# Tuning a nanobody against a PepSY domain-containing protein

The target, a PepSY domain-containing protein from Pseudomonadota: MKMKYTVITAAAAALIATAGLSAPALATGKMTCDAGPQASWKARAELEAALVTLGWTVKKSKVDGGCYEVYGTTPEGEQVEAYFHPVTLEKLLVSRRGKVLFRKQ

The starting nanobody, numbered sequentially rather than by an antibody scheme: EVQLVESGGGLVQAGGSLRLSCAASGFTLSSYNMYWYRQAPGKQRVVVASISTGGRIYYSNSVKGRFTISRDNAKNTVYLQMNSLKPEDTAVYYCARVEWDGTGLIRHWGQGTQVTVSS

The predicted pose of the binder on its target:
């Protein structure tokens, strides 16, 4: 009498780890965000509209380093690159030619 | 109680026009920035136009040159004139009062009005 057990365990769920929020921006005038899946982001047009209502001029916006980056002019007349969190739309970093003018925290 | 009631939606052929109205109550319209959003089937709700208290206006690239946002503070009403309509403009259109200071965002929505553009 023979008994053989073949155990086939094939439940290798590929867990795609999405990184949590991270904001490593430092003295470079550039920024990275770890804002999670893009499906949870507010639309970039909403950021642009909100900035215009606050008196910004928006030349262009894009995703850069996992953040929303805006090229434009502040209400005070400064031509800047500015970084916003794509989930909350919070202002994180404003720089002009690499010089930091504002950094959250 | 803040209320926003959209009207003027409907079915229209491509190339046609519609005018949406948003009647506001429970607040003074002139004190707030007002927005039009739209939500196409299966898509997130996105801004198409906004008008600030000071009259600064934003249009998304998809509607610029075709849509016009305006307000009549005496009637406490915001409008969206939509010209040269395309099938891709088919969506539920929402009026919103939006408060944002660069650190916090609060949105008050209307119920929405359906716009359907047939080809």

All structures and outcomes here are computed predictions, and none has been checked in the lab.

## 1. G102H

The first variant put histidine in place of Gly102, a CDR3 residue whose backbone hydrogen-bonded to that of the target's Lys91. It ranked worse than the starting nanobody, which remained the working design. His102 lost that bond and only grazed target Glu90. The binder's Trp100 and Leu105 found extra packing, but apparently too little to compensate.

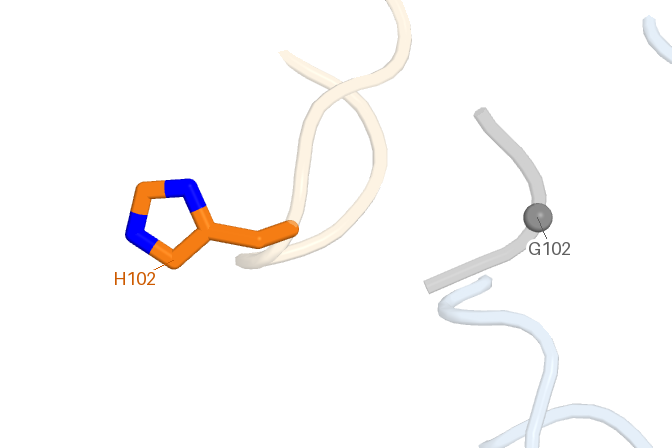
G102H with the old binder laid onto the new pose, the old side chain gray and the new one orange; target residues, blue in other close-ups, are too distant to appear. Throughout, dashed lines are the polar contacts of just the one model drawn; only those that persist from model to model count as bonds in the text.

## 2. Y58I

Tyr58 in CDR2 lay against Glu48, Ala49 and Val52 on the target's helix and hydrogen-bonded to Glu48. Changing it to isoleucine greatly reduced predicted binding, so the tyrosine stayed. The model could no longer place the nanobody with confidence. A shorter, branched side chain probably could not cover the same stretch of helix, and it has no hydrogen-bonding group.

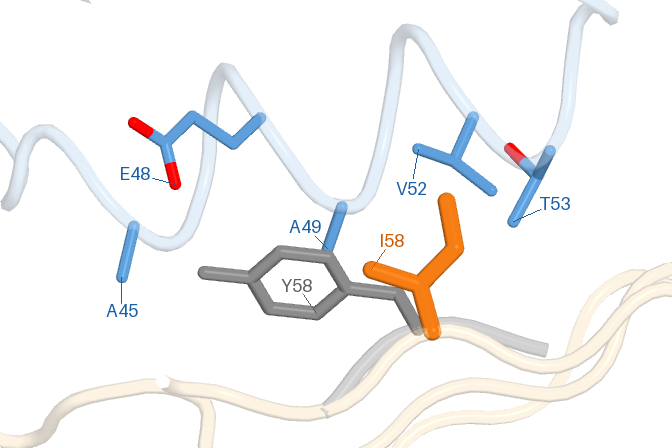
Y58I laid onto the earlier design's pose, beside target Ala45, Glu48, Ala49, Val52 and Thr53.

## 3. I57R+L105Y

This variant changed Ile57 in CDR2, which brushed target Val52, to arginine, and Leu105 in CDR3, which rested on target Lys42, to tyrosine. It ranked far worse and was dropped. No reliable complex emerged, leaving it unclear whether the added charge, the larger ring or both were responsible.

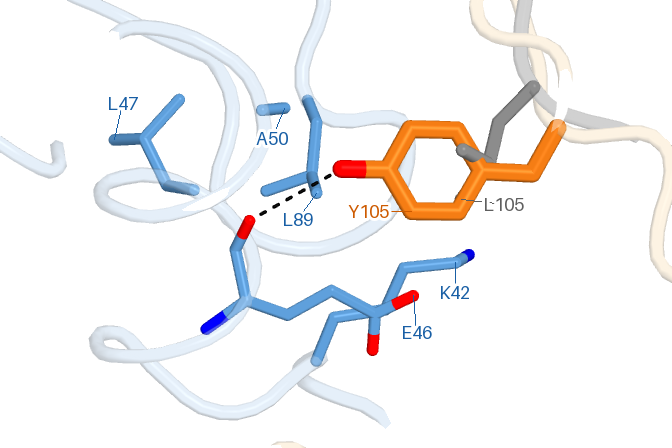
L105Y with target Lys42, Glu46, Leu47, Ala50 and Leu89.

## 4. T103Y

Thr103 in CDR3, in only glancing contact with target Glu90, became tyrosine. The result was a poorer predicted binder and was not kept. The ring merely skimmed target Thr88 and Glu90, while the binder's Val47 lost its packing against target Ala49, and Trp100 against target Leu47. The extra bulk seems to have disturbed other contacts while adding little of its own.

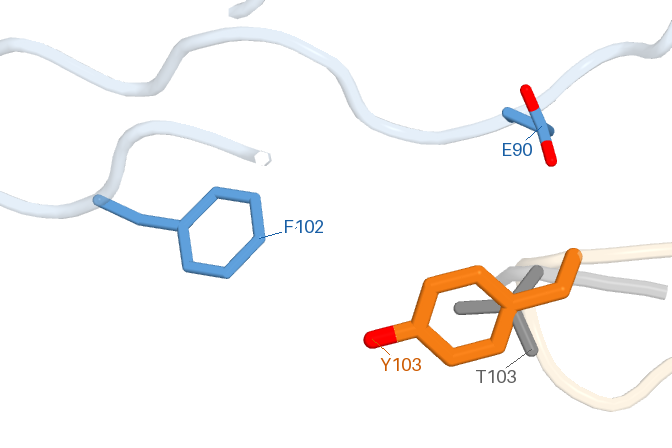
T103Y near target Glu90 and Phe102.

## 5. N33D+Y58K

Asn33 in CDR1, which sat against target Thr53, became aspartate, and the binder's Tyr58, over target Glu48, Ala49 and Val52, became lysine. By the model, this variant was far less likely to bind, and it was discarded. Its placement on the target was uncertain. Lysine could in principle pair with Glu48, but the resemblance to Y58I suggests that losing the tyrosine mattered more.

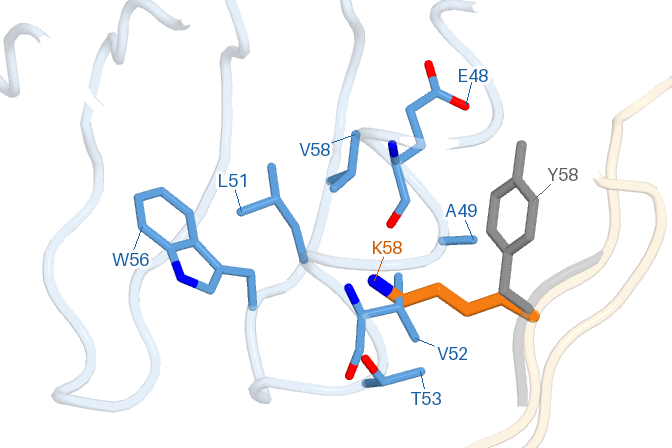
Y58K laid onto the earlier design's pose, with target residues including Glu48, Ala49 and Val52.

## 6. N33D+T103G

Aspartate again replaced the binder's Asn33 beside target Thr53, this time with glycine replacing Thr103, which lightly touched target Glu90. Predicted binding improved, and this became the working design.

Asp33 still leaned on Thr53, and Gly103 made only faint contacts. Elsewhere, the binder's Ser50 gained a hydrogen bond to Thr53, Arg56 traded packing on target Val52 for Thr53, and Leu105 formed a backbone hydrogen bond with target Thr88. Binder Tyr35 and Ser52 gave up some packing. Glycine's flexibility may have let CDR3 settle against the target's loop, though neither mutation can be credited alone.

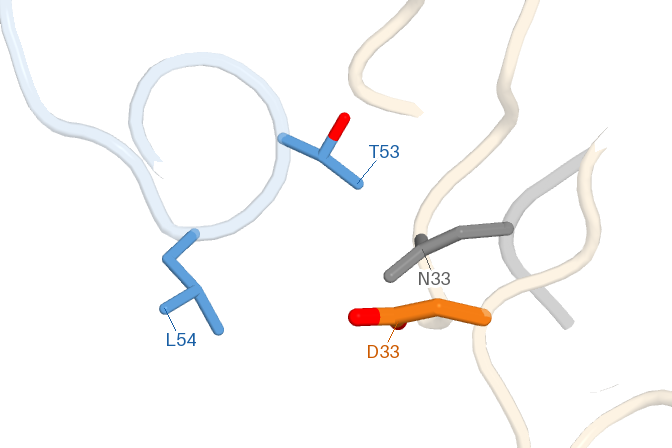
N33D next to target Thr53 and Leu54.

## 7. Y58H+G104T

Histidine replaced the binder's Tyr58, now resting on target Ala49 and Val52, and threonine replaced Gly104 in CDR3, which skirted target Thr88, Leu89 and Glu90. The pair ranked far worse than the working design and was set aside. With no dependable pose to inspect, the cause is a guess: the smaller, more polar ring may have covered the helix poorly, or threonine may have strained the loop.

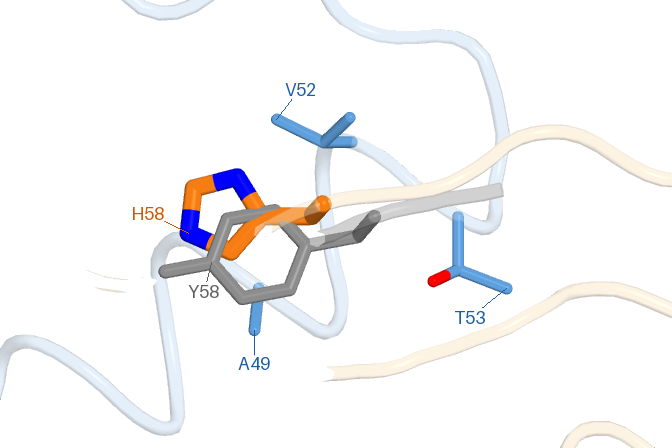
Y58H with target Ala49, Val52 and Thr53.

## 8. Y35L+G103T

Tyr35 in CDR1, lying against target Thr53, became leucine, while Gly103, at the fringe of target Thr88 and Glu90, reverted to threonine. Predicted binding was sharply reduced, and neither mutation was kept. The model found no convincing way to dock the variant. Removing an aromatic ring from the helix and undoing part of variant 6 could each have contributed.

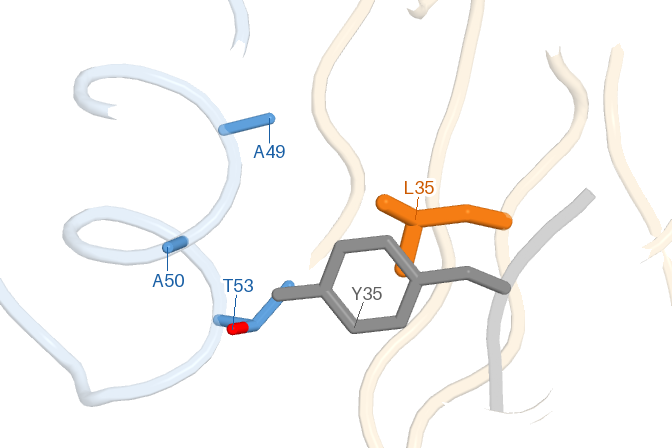
Y35L with target Ala49, Ala50 and Thr53.

## 9. Y58I+W100V

Here the binder's Tyr58, on target Ala49 and Val52, became isoleucine, and Trp100 in CDR3, on target Ala50, Leu54 and Leu89, became valine. This made a much poorer predicted binder, so the working design stood. The complex was poorly defined, as it had been with Y58I alone. Valine is probably too short to bridge the target's helix and loop as tryptophan did, but its separate cost is unknown.

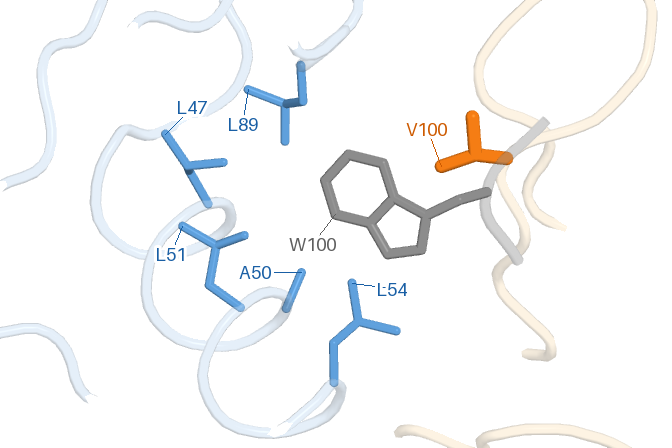
W100V laid onto the earlier design's pose, among target Leu47, Ala50, Leu51, Leu54 and Leu89.

## 10. D33N+G103L

The binder's Asp33, against target Thr53, returned to asparagine, and Gly103, just touching target Thr88 and Glu90, became leucine. The variant ranked far worse and went no further.

Asn33 still met Thr53, but Leu103 found no stable partner. Some starting contacts returned, including the hydrogen bond from binder Tyr58 to target Glu48, while those gained by Ser50, Arg56 and Leu105 in variant 6 vanished. That arrangement therefore seems to depend on Asp33, Gly103 or both.

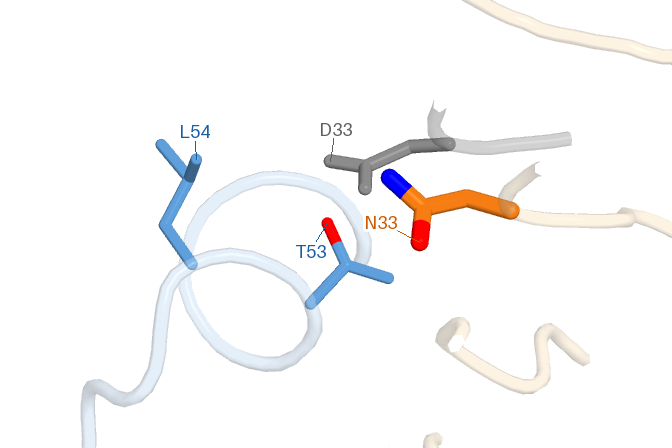
D33N next to target Thr53 and Leu54.

## 11. Y35F+S52D

Both mutations bordered target Thr53: the binder's Tyr35, packed against it, became phenylalanine, and Ser52 in CDR2, which grazed it, became aspartate. The model rated the variant far less likely to bind, and it was dropped. There was no trustworthy pose to explain why. Losing the tyrosine hydroxyl and pushing a charge against the helix are both plausible causes.

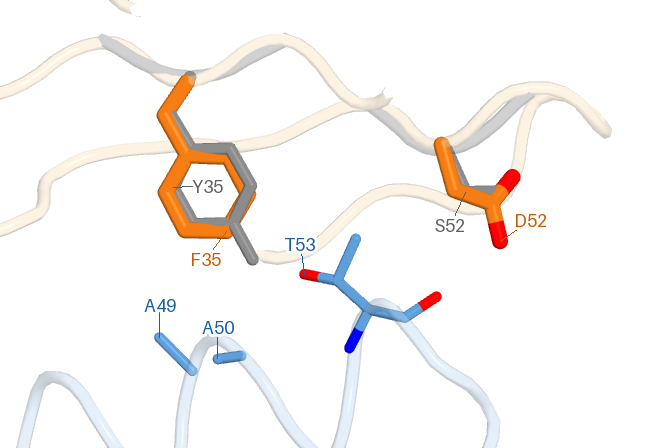
Y35F+S52D laid onto the earlier design's pose, with target Ala49, Ala50 and Thr53.

## 12. S52G+G104P

The binder's Ser52, at the edge of target Thr53, became glycine, and Gly104, loosely alongside target Thr88, Leu89 and Glu90, became proline. The pair ranked better and entered the working design.

Gly52 still hardly touched Thr53, whereas Pro104 packed against Glu90. The binder's Trp100 gained contact with target Phe84 and a hydrogen bond to the Leu89 backbone, and Gly102 regained its backbone bond with target Lys91, although Tyr35 lost its packing on Thr53. Proline restricts backbone motion and may have held CDR3 in a suitable shape, but S52G could also have helped.

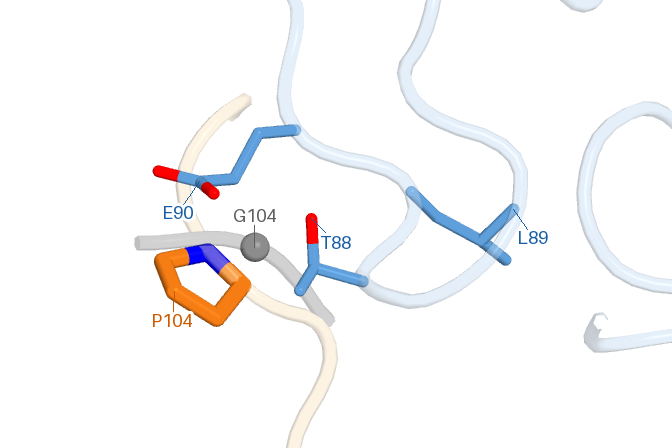
G104P beside target Thr88, Leu89 and Glu90.

## 13. R56M

Arg56 in CDR2, which lay across target Thr53 and Gly55 at the end of the helix, became methionine. Predicted binding fell steeply, so arginine was retained. Met56 packed only against Thr53, the pose shifted, and the binder's Trp100 lost its hold on target Phe84 and Leu89. Arginine's positive charge may suit the partially negative C-terminal end of the helix, helping to orient the whole nanobody.

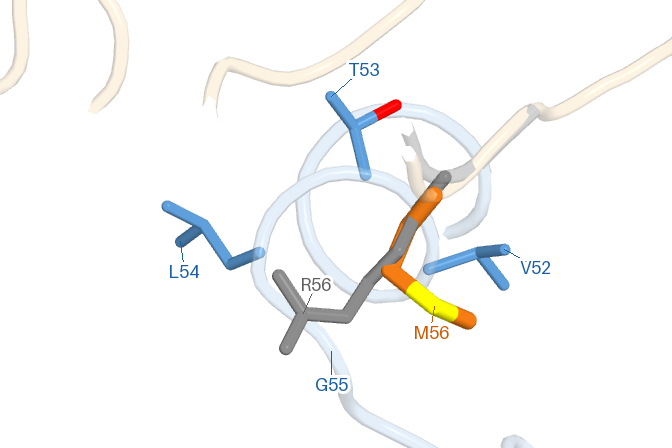
R56M with target Val52, Thr53, Leu54 and Gly55.

## 14. Y35A+Y58F

Alanine replaced the binder's Tyr35, by now hydrogen-bonded to the backbone of target Ala50, and phenylalanine replaced Tyr58, on target Ala49 and Val52. This was a far poorer predicted binder, and both tyrosines stayed. The model could not settle on a binding mode. Alanine cannot make that side-chain bond and probably left a gap, so the result says little about whether Phe58 alone would be tolerated.

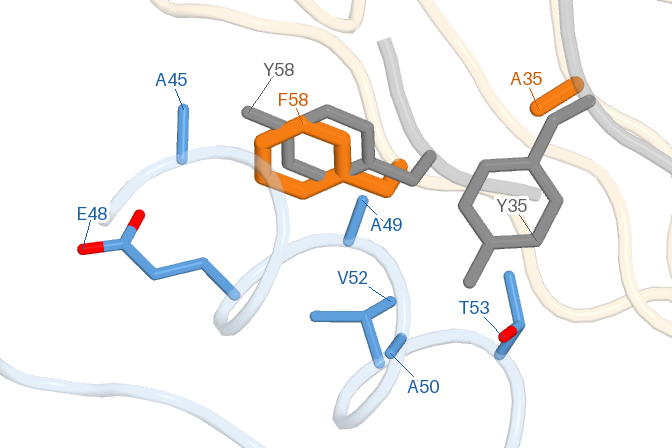
Y35A+Y58F with target Ala45, Glu48, Ala49, Ala50, Val52 and Thr53.

## 15. Y35W

The binder's Tyr35 was next changed on its own, with tryptophan replacing the side chain that bonded to target Ala50. The variant ranked far worse and was discarded.

Trp35 packed against target Glu46, Ala49 and Ala50 and hydrogen-bonded to Thr53. The pose moved, however: binder Ser50 lost its bond to Thr53, Arg56 its packing there, and Trp100 its contact with target Leu51. The larger ring probably made its own contacts at the expense of the overall fit.

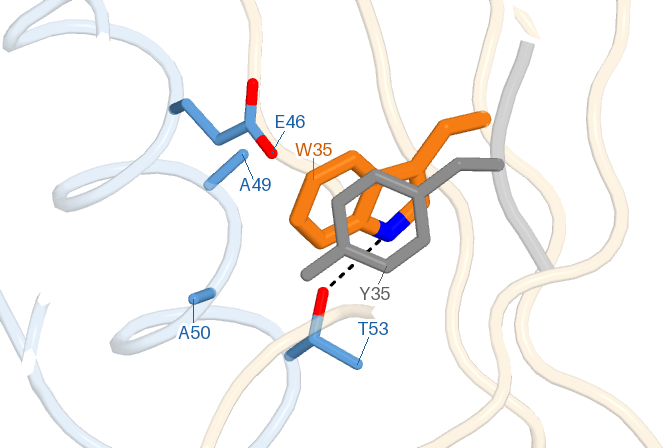
Y35W with target Glu46, Ala49, Ala50 and Thr53.

## 16. G102Y

Gly102 in CDR3, bonded through its backbone to target Lys91, became tyrosine. By the model, the variant was more likely to bind, and it became the working design.

Tyr102 kept the backbone bond, packed against target Leu54, Trp56 and Lys91, and hydrogen-bonded to Trp56. Bulk alone is therefore unlikely to explain the earlier result with histidine. Tyrosine may suit this patch better, or the intervening mutations, including Gly103 and Pro104, may have positioned the loop to accept a ring.

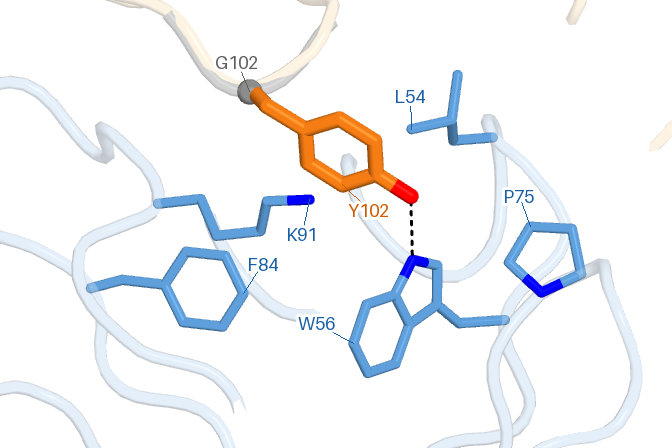
G102Y among target Leu54, Trp56, Pro75, Phe84 and Lys91.

## What this target wants from a binder

The best design carried N33D+S52G+G102Y+T103G+G104P. It ranked far better than the start, with a confidently predicted interface.

Its sequence: EVQLVESGGGLVQAGGSLRLSCAASGFTLSSYDMYWYRQAPGKQRVVVASIGTGGRIYYSNSVKGRFTISRDNAKNTVYLQMNSLKPEDTAVYYCARVEWDYGPLIRHWGQGTQVTVSS

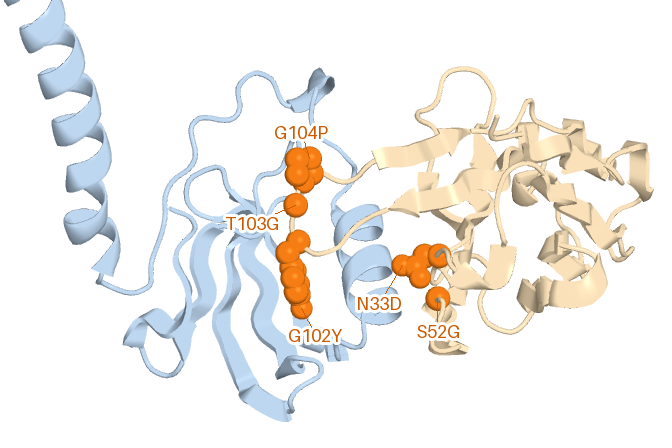
The final complex, with the target pale blue, the binder pale orange and side chains that differ from the start as orange spheres.

Along the target's helix, the predictions favor tyrosines at binder positions 35 and 58, the first bonding to the Ala50 backbone and the second covering Glu48, Ala49 and Val52. Around target Thr53, they favor arginine at 56, accompanied by Asp33, a hydrogen-bonding Ser50 and a small Gly52. Target Glu46 took a hydrogen bond from binder Tyr37 and a salt bridge from Arg107, though neither position was varied.

In CDR3, the predictions favor large aromatics that span the target's helix and neighboring loops: Trp100 against the leucine-rich patch and Phe84, and Tyr102 against Leu54, Trp56 and Lys91. Glycine at 103, proline at 104 and leucine at 105 completed a loop that made backbone hydrogen bonds to target Thr88 and Lys91.

The model argues against isoleucine at 58, tryptophan at 35, methionine at 56 and bulky residues at 103. Every other replacement of Tyr35 or Tyr58 also ranked far worse, although each came with a second mutation. New contacts were no guarantee of better predicted binding, especially when they shifted the pose and loosened the packing of the binder's Trp100.